Side chains at the interface of a nanobody and NusB

The binder covers a patch of helices and adjoining loops on NusB, a bacterial transcription antitermination protein. This surface mixes hydrophobic, polar and charged side chains.

Target sequence: MADDNQSGGQTASKGKAKKDRGLTFRARTTARLGAVQVLYQLMMNPDRQVEAAVRDFLEQPPPVDPDAEQDATLVPPATELLSKIVRGVHAGSEDLDSMIDGQVTGPWNAERIEPLLRCLLRAGAYELLNHSQFDSSLLIKEYMTVTDGFFSEKEPKLVNAVMDRLAKQLRG

Starting nanobody sequence: QVQLVESGGGLVQPRGSLRLSCAASGFTISNYNMSWYRQAPGKEREMVSTIFRKFLFRNYSDSVKGRFTISRDNAKNTVYLHMNSLKPEDTAVYYCNAWGSSENPWGQGTQVTVSS

The two are predicted to dock like this:
């Protein structure tokens, strides 16, 4: 990534650097979406080995929907980020669940959180705890985007509330 | 009233193929994750495949990966399960489910029987 920023021409260099950051953002968003899906697969297939689940996901051909235009907003995932989230969550899910459940309030029952939503909250909590290179506001925005990929109704409010509370406790 | 109706099941020989359909009424599938589950006699219901609402990611159980393909047709409000290389172990009632939005309906199921 750094060598692309060294290209010639001020205008071309700025345009290329902005485009590269945009592609990196989408690669990280794809990694987070993918990490949640791999975690869900592991929850639904408890005998599955973590390394195999990660490898098989990363080796999948690009998704195709014959009834919809190819989703041009998805790019290949940032592989290292996906792997770190999946491995870290899988290794520490009980501690992450304790943190998450402590922030669940209002009409929500922590024991009845939908499994995919649980995986999503685990990934968000994991990154708030372990990825200080990303600002908490950026992570919250990213996980709102990830949530919108799977849920359209009440779940985004829960994710926002839990991650906001965790960010205050863990980062500030 | 929201409803899912499965069809396309039947008796098939090993290594054969079937296409299951799940037609939705009373809601639009484009806002939902759509899943196929199956339940063999005396066994727990298990996830077979999921196609997620917004991104084109698909999830498959290890037992069907490489043989089954899930797809959706939003214009027909229908989800499909294309089953190839069928095995006697695939014999089950197959159910369609919508989730991740305001409703979580289940279909009544369609029987798939693979002769041994």
């Amino acid at each position: 990534m750094a060598d692309d920023n060294q290209s010639g021409g001020q205008t071309a260099s700025k345009g290329k650097a902005k485009k590269d950051r945009g592609l990196t953002f989408r690669a990280r968003t794809t990694a987070r979406l993918g990490a949640v899906q791999v975690l869900y697969q592991l929850m639904m297939n408890p005998d599955r080995q973590v390394e195999a689940a990660v490898r098989d996901f990363l080796e999948q051909p690009p998704p195709v929907d014959p009834d919809a235009e190819q989703d041009a907003t998805l790019v290949p995932p940032a592989t290292e980020l996906l792997s770190k989230i999946v491995r870290g969550v899988h290794a520490g899910s009980e501690d992450l669940d304790s943190m998450i459940d402590g922030q669940v309030t209002g009409p929500w029952n922590a024991e009845r959180i939908e499994p995919l939503l649980r995986c999503l909250l685990r990934a968000g909590a994991y990154e708030l705890l372990n990825h200080s290179q990303f600002d908490s506001s950026l992570l919250i925005k990213e996980y709102m985007t990830v949530t919108d990929g799977f849920f359209s109704e009440k779940e985004p409010k829960l994710v926002n509330a839990v991650m906001d509370r965790l960010a205050k406790q863990l980062r500030g | 009233q929201v409803q899912l109706v499965e069809s396309g099941g039947g008796l098939v020989q090993p290594r054969g193929s079937l296409r299951l359909s799940c037609a939705a009424s009373g809601f639009t599938i484009s806002n939902y994750n759509m899943s196929w589950y199956r339940q063999a006699p005396g066994k727990e219901r298990e996830m077979v495949s999921t196609i997620f609402r917004k991104f084109l990611f698909r999830n498959y159980s290890d037992s069907v990966k490489g043989r089954f393909t899930i797809s959706r047709d939003n214009a027909k409000n229908t989800v499909y399960l294309h089953m190839n290389s069928l095995k006697p172990e695939d014999t089950a009632v197959y159910y369609c489910n919508a989730w991740g939005s305001s409703e979580n309906p289940w279909g009544q199921g369609t029987q798939v029987t693979v002769s041994s």

Residues are numbered sequentially along each chain, not by an antibody scheme. Every structure and every effect on binding described here is computed, not measured. Each candidate makes substitutions in the incumbent, the best design so far, and is compared with it.

1. Q: Is predicted binding impaired by R53H with K54H? A: Yes, severely. In the incumbent, both CDR2 residues form salt bridges with target Asp148, and Arg53 also lies along target Gly149 through Ser152. The candidate yields no reliable complex. Histidine is shorter and mostly uncharged, so it probably cannot maintain these bridges, though the two effects cannot be separated.

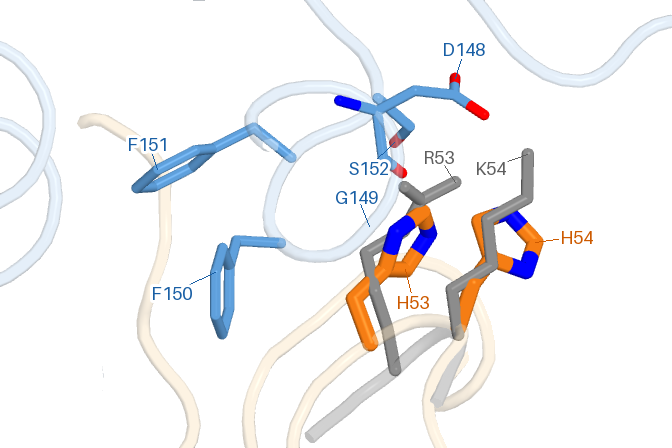
R53H and K54H beside target Asp148 through Ser152, with old side chains in gray, new ones in orange and target residues in blue. These views use one predicted model apiece and draw its polar contacts as dashes; the description keeps to bonds found in a majority of the models.

2. Q: Does F55W with W99N impair predicted binding to the target? A: No; it is left about as it was, and the incumbent stays. Binder Trp55 keeps phenylalanine's contacts with target Leu33, Leu74 and Gly149. In CDR3, Trp99 rested on target Glu114, Leu116 and Phe151, whereas Asn99 only grazes Tyr40 and Glu114. Binder Gly100 and Ser101 lose their hydrogen bonds to target Ser152, while Asn31 and Tyr32 gain bonds to target Ser152 and Glu153, respectively. Gains and losses may cancel.

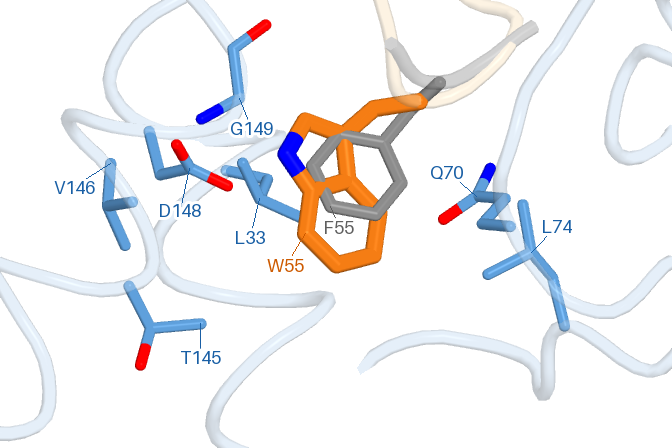
F55W near target Leu33, Leu74 and Gly149.

3. Q: Is F55Y alone predicted to be favourable or unfavourable for binding? A: Favourable. Binder Tyr55 retains the contacts with target Leu33, Leu74 and Gly149 and adds Ala72. The ring still suits this hydrophobic spot, and the hydroxyl may extend its reach, although no new hydrogen bond appears. F55Y is carried forward.

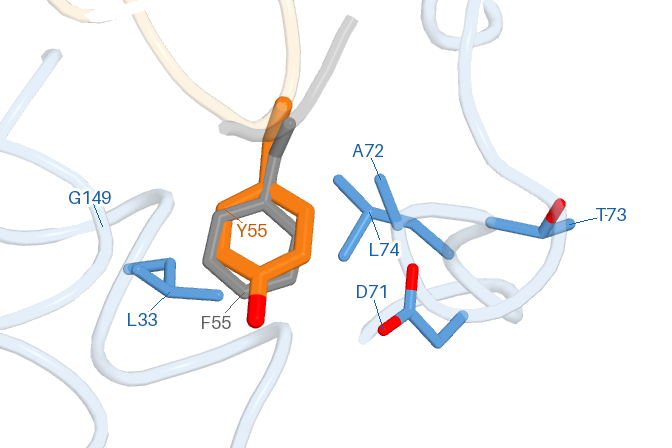
F55Y among target Leu33, Ala72, Leu74 and Gly149.

4. Q: Would the K54R variant be expected to hurt the binder's grip? A: Yes, it should weaken binding. Like lysine, binder Arg54 forms a salt bridge with target Asp148 and touches Gly149. It adds packing against Asp148, and binder Arg53 picks up target Gly149. These contacts do not explain the decline. Lys54 stays.

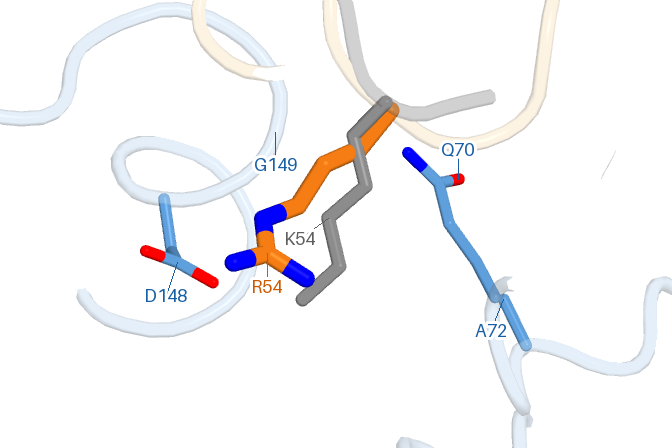
K54R near target Asp148 and Gly149.

5. Q: Would ordering G100L give me a better predicted binder than I have now? A: No, a much worse one. Binder Gly100 makes a backbone-to-backbone hydrogen bond with target Ser152, whereas Leu100 merely brushes Glu153. Binder Trp99 loses target Phe151 and Tyr55 loses target Gly149, despite new bonds from CDR1. A side chain here may disturb how CDR3 sits.

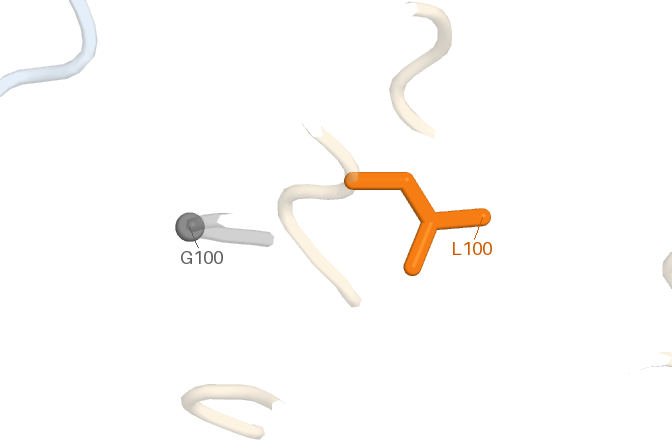
G100L, with the old binder laid onto the new pose and no target residue near enough to draw.

6. Q: Is modelled binding impaired by R53L with L56Y? A: Yes, greatly, and no dependable pose emerges. Binder Arg53 held target Asp148 through a salt bridge and a hydrogen bond to its backbone, neither of which a leucine side chain can make. Binder Leu56 only skimmed target Pro63. The lost arginine is the likelier cause, but this pair does not isolate it.

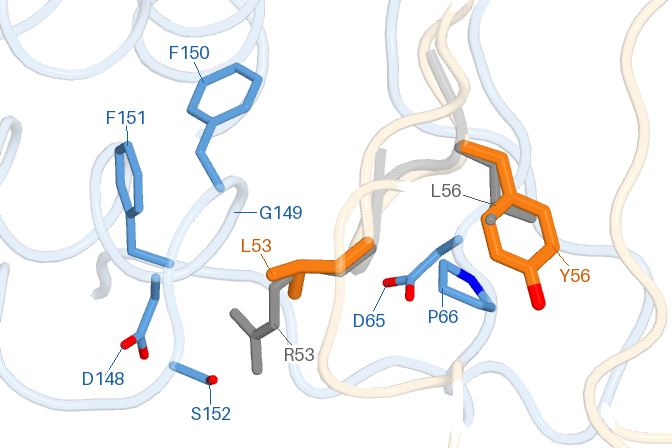
R53L and L56Y, with target Asp65, Pro66 and Asp148 through Ser152.

7. Q: Does Y55E impair this binder's predicted hold on the target? A: Yes, heavily. Binder Tyr55 sits against target Leu33, Ala72, Leu74 and Gly149, but Glu55 finds no lasting partner. Farther away, binder Met47 loses target Met44. A carboxylate is costly to strip of water and probably gains little among these nonpolar residues.

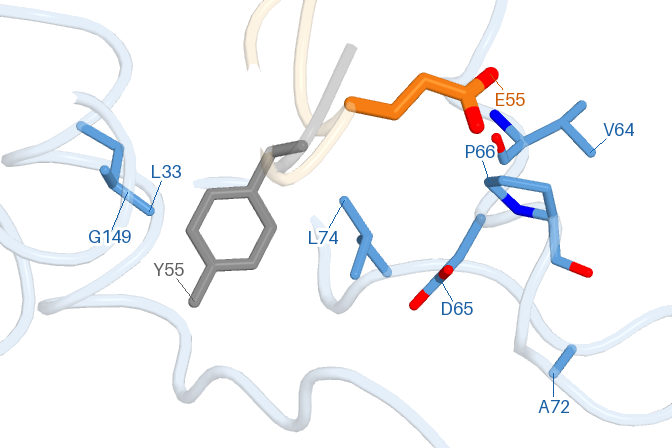
Y55E with target Leu33, Ala72, Leu74 and Gly149.

8. Q: Is G100T favourable or unfavourable for computed binding? A: Strongly unfavourable. The incumbent's Gly100 bonds to the backbone of target Ser152, while the threonine candidate cannot be placed with confidence. Threonine is smaller and more polar than leucine, which suggests that the difficulty is having a side chain here at all.

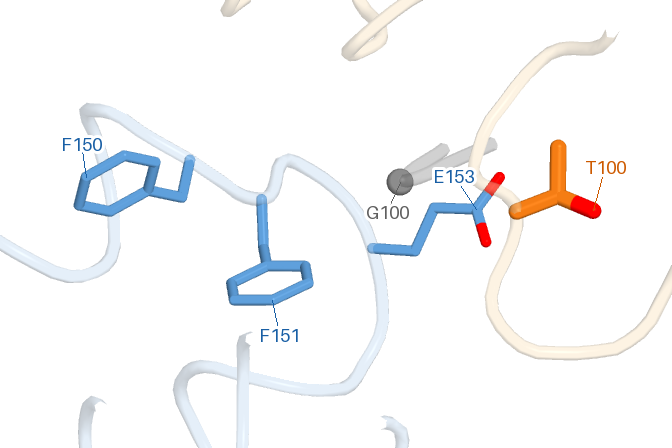
G100T near target Phe150, Phe151 and Glu153.

9. Q: Would the S102H variant hurt the binder's modelled grip? A: Yes, it would loosen it. Binder Ser102 touches target Glu153, and His102 keeps that contact and adds a hydrogen bond. Elsewhere, a backbone hydrogen bond between binder Arg58 and target Gln37 gives way to one between binder Tyr60 and target Gln41. The contacts offer no clear reason for the drop, and an extra hydrogen bond is no guarantee of improvement.

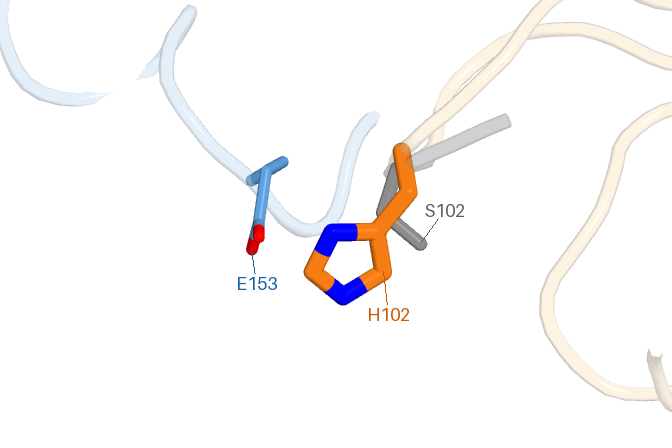
S102H beside target Glu153.

10. Q: Would ordering L56G with N59Y give me a better binder? A: Yes, by prediction. Binder position 56 stays marginal, with glycine just grazing target Pro63 and Asp65. Binder Asn59 touched target Tyr40 and Gln41; the larger Tyr59 also reaches Met44 and hydrogen-bonds to Asn45. Binder Tyr60 and Asp62 gain bonds to target Gln41, while Arg58 loses its bond to target Gln37. Tyrosine's ring and hydroxyl plausibly suit this mixed surface, but glycine may also help by freeing the loop. Both substitutions are carried forward.

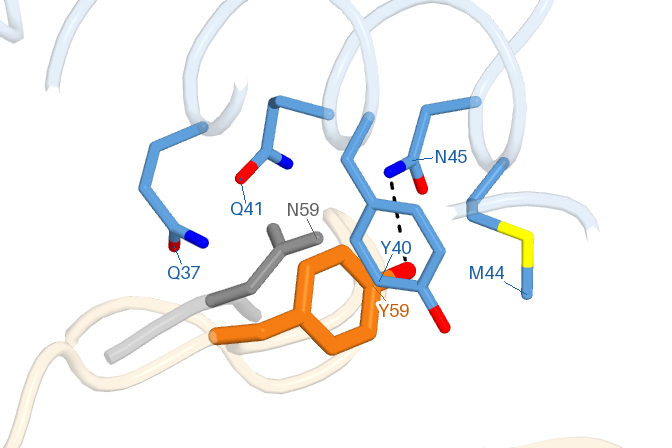
N59Y with target Tyr40, Gln41, Met44 and Asn45.

11. Q: Is predicted binding impaired by Y55R? A: Yes, badly. Binder Tyr55 nestles against target Leu33, Ala72, Leu74 and Gly149, and with arginine there the complex is no longer modelled reliably. Both charges have now fared poorly, consistent with a spot that prefers an uncharged ring.

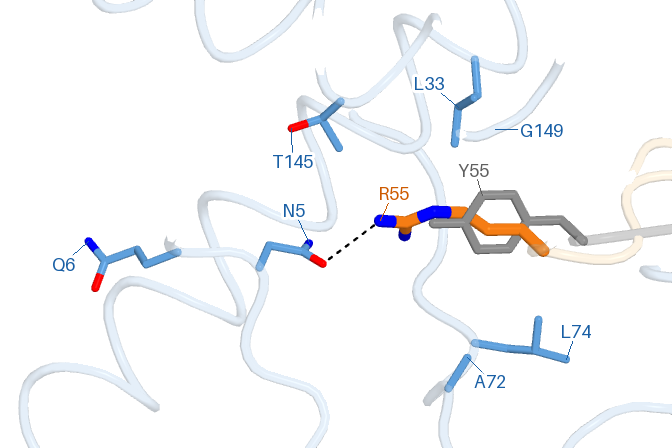
Y55R with target Leu33, Ala72, Leu74 and Gly149.

12. Q: Does G100Y impair computed binding to the target? A: Yes, sharply. Binder Tyr100 makes no consistent contact in place of glycine's bond to target Ser152, and its neighbours Ser101 and Ser102 lose target Ser152 and Glu153. CDR2 gains contacts with target Asp65 through Asp67, suggesting a shifted pose. Glycine's small size or backbone freedom seems to matter, since candidate 2 lost the same bond without a net penalty.

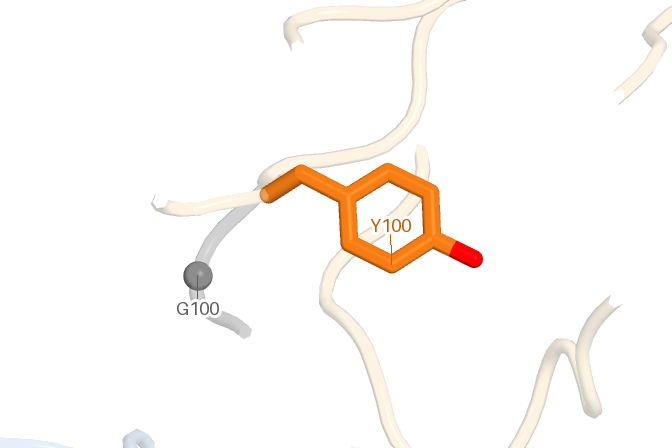
G100Y, with the earlier binder superposed on the new pose and no target residue within drawing range.

13. Q: Is K54R, on the present incumbent, predicted to be favourable or unfavourable? A: Favourable. Binder Lys54 bridges to target Asp148 alone, while Arg54 bridges to both Asp71 and Asp148 and still touches Gly149. Binder Asn74 also gains a backbone hydrogen bond with target Asp67. The same substitution lost in candidate 4, before L56G and N59Y, which may have positioned the loop so that arginine's broad charged group spans both aspartates. K54R is carried forward.

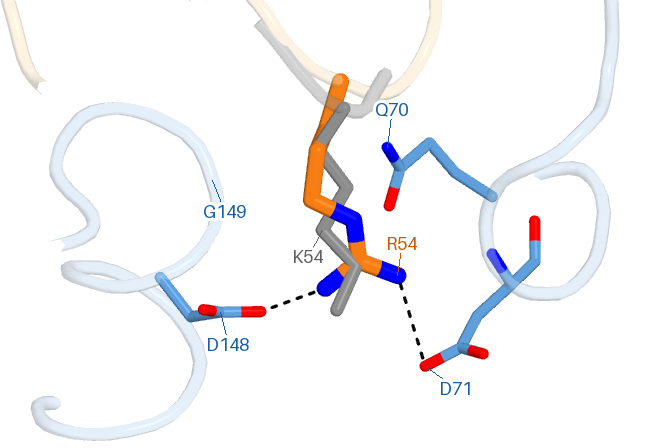
K54R with target Asp71, Asp148 and Gly149.

14. Q: Would the R54T variant be expected to hurt the binder's grip? A: Yes, it should weaken it greatly. Binder Arg54 links target Asp71 and Asp148, and the threonine candidate has no trustworthy pose. A short, neutral side chain presumably lacks both the reach and the charge for this acidic pair.

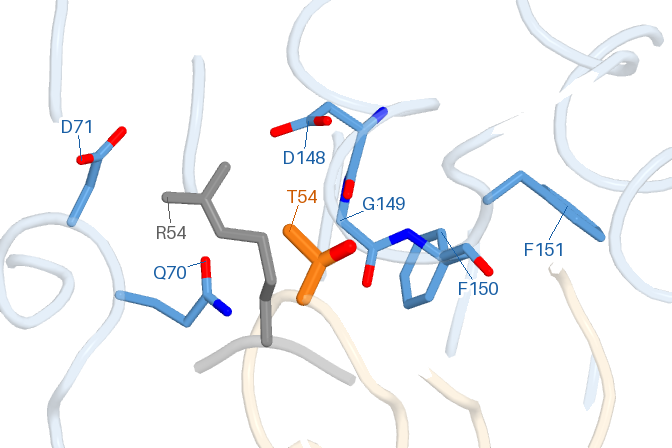
R54T, laid onto the earlier design's pose, with target Asp71, Asp148 and Gly149.

15. Q: Would ordering F52L give me a better predicted binder than I have now? A: No, a far worse one. Binder Phe52 fits among target Gln37, Tyr40, Leu116 and Phe150, and with leucine the binding arrangement becomes uncertain. Hydrophobicity alone appears insufficient; a broad, flat ring probably fills this partly aromatic site better.

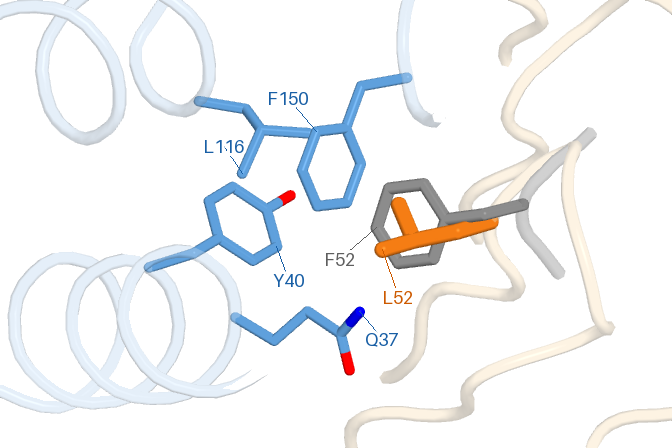
F52L among target Gln37, Tyr40, Leu116 and Phe150.

16. Q: Is modelled binding impaired by Y55M? A: Yes, very much so. Binder Tyr55 lies against target Leu33, Leu74 and Gly149, whereas the methionine candidate settles into no convincing complex. Methionine is nonpolar, so charge cannot account for every loss at this position. The rigid ring shared by phenylalanine, tyrosine and tryptophan is the likelier requirement.

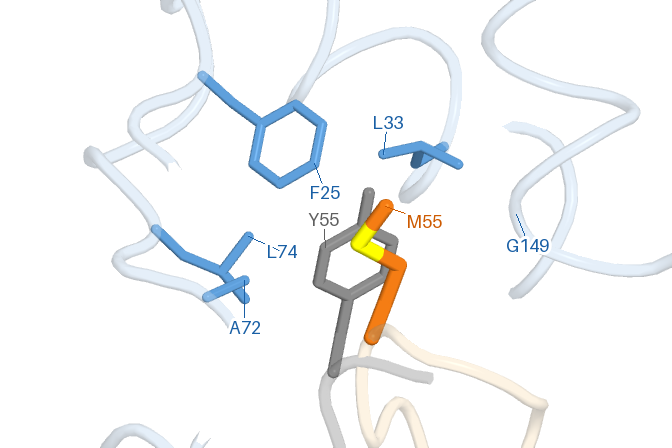
Y55M with target Leu33, Leu74 and Gly149.

17. Q: Does R53L alone impair predicted binding? A: Yes, drastically. Binder Leu53 still touches target Gly149, Phe150 and Phe151, but loses arginine's Ser152 contact and its salt bridge and hydrogen bond to Asp148. Binder Arg54 also loses its bridge to target Asp148, and Asn74 parts from target Asp67. Arg53's polar head thus appears to anchor the surrounding interface in a way that packing cannot.

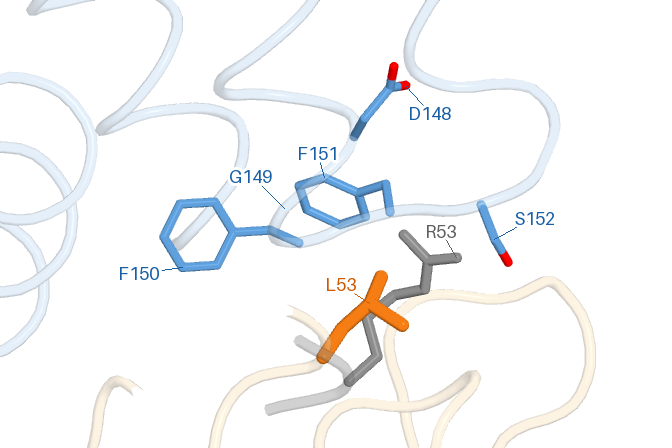
R53L beside target Asp148 through Ser152.

18. Q: Is F52T with Y59H favourable or unfavourable for computed binding? A: Highly unfavourable. Of Phe52's four target partners, binder Thr52 keeps only Phe150. Binder His59 still meets target Tyr40 and Gln41 but lacks tyrosine's contact with Met44 and bond to Asn45. Binder Tyr60 and Asp62 lose their bonds to target Gln41, though some polar contacts form elsewhere. Both smaller side chains cover less surface, and either or both could be responsible.

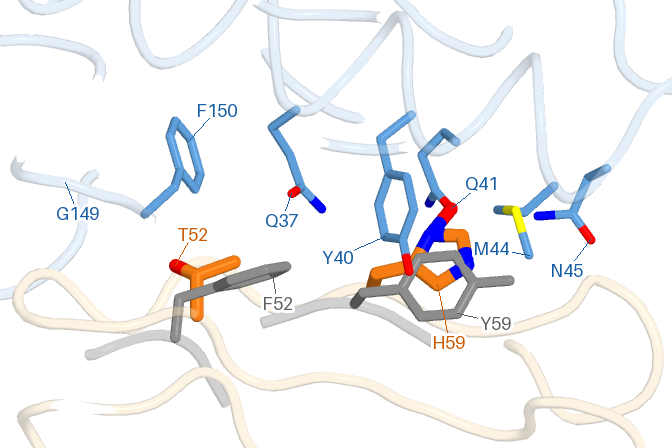
F52T and Y59H with target Gln37, Tyr40, Gln41, Met44, Asn45 and Phe150.

The best design overall is candidate 13, which carries K54R, F55Y, L56G and N59Y. Its interface is modelled with confidence, and its predicted binding is far better than that of the starting nanobody.

Final sequence: QVQLVESGGGLVQPRGSLRLSCAASGFTISNYNMSWYRQAPGKEREMVSTIFRRYGFRYYSDSVKGRFTISRDNAKNTVYLHMNSLKPEDTAVYYCNAWGSSENPWGQGTQVTVSS

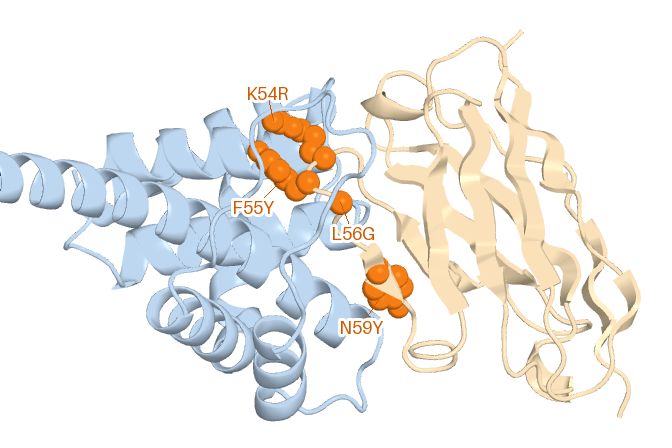
The final complex, with the target in pale blue, the binder in pale orange and side chains that differ from the start as orange spheres.

Against this surface, the predictions favour a binder that pairs aromatic rings with long, positive side chains in CDR2. Binder position 52 does best with phenylalanine against target Tyr40, Leu116 and Phe150, and position 55 with a ring, preferably tyrosine, against target Leu33 and Leu74. Binder Arg53 holds target Asp148. Arginine at binder position 54 adds target Asp71, but is favoured over lysine only with Gly56 and Tyr59 present. That pair is favoured as a unit, with Tyr59 covering target Tyr40, Gln41, Met44 and Asn45.

In CDR3, the predictions favour keeping Gly100 beside target Ser152 and serine over histidine at 102, while Trp99 may be replaceable, on the evidence of one paired change. They argue against short or neutral replacements at binder positions 53 and 54, against giving up the ring at 52 or 55, and against adding a side chain at 100.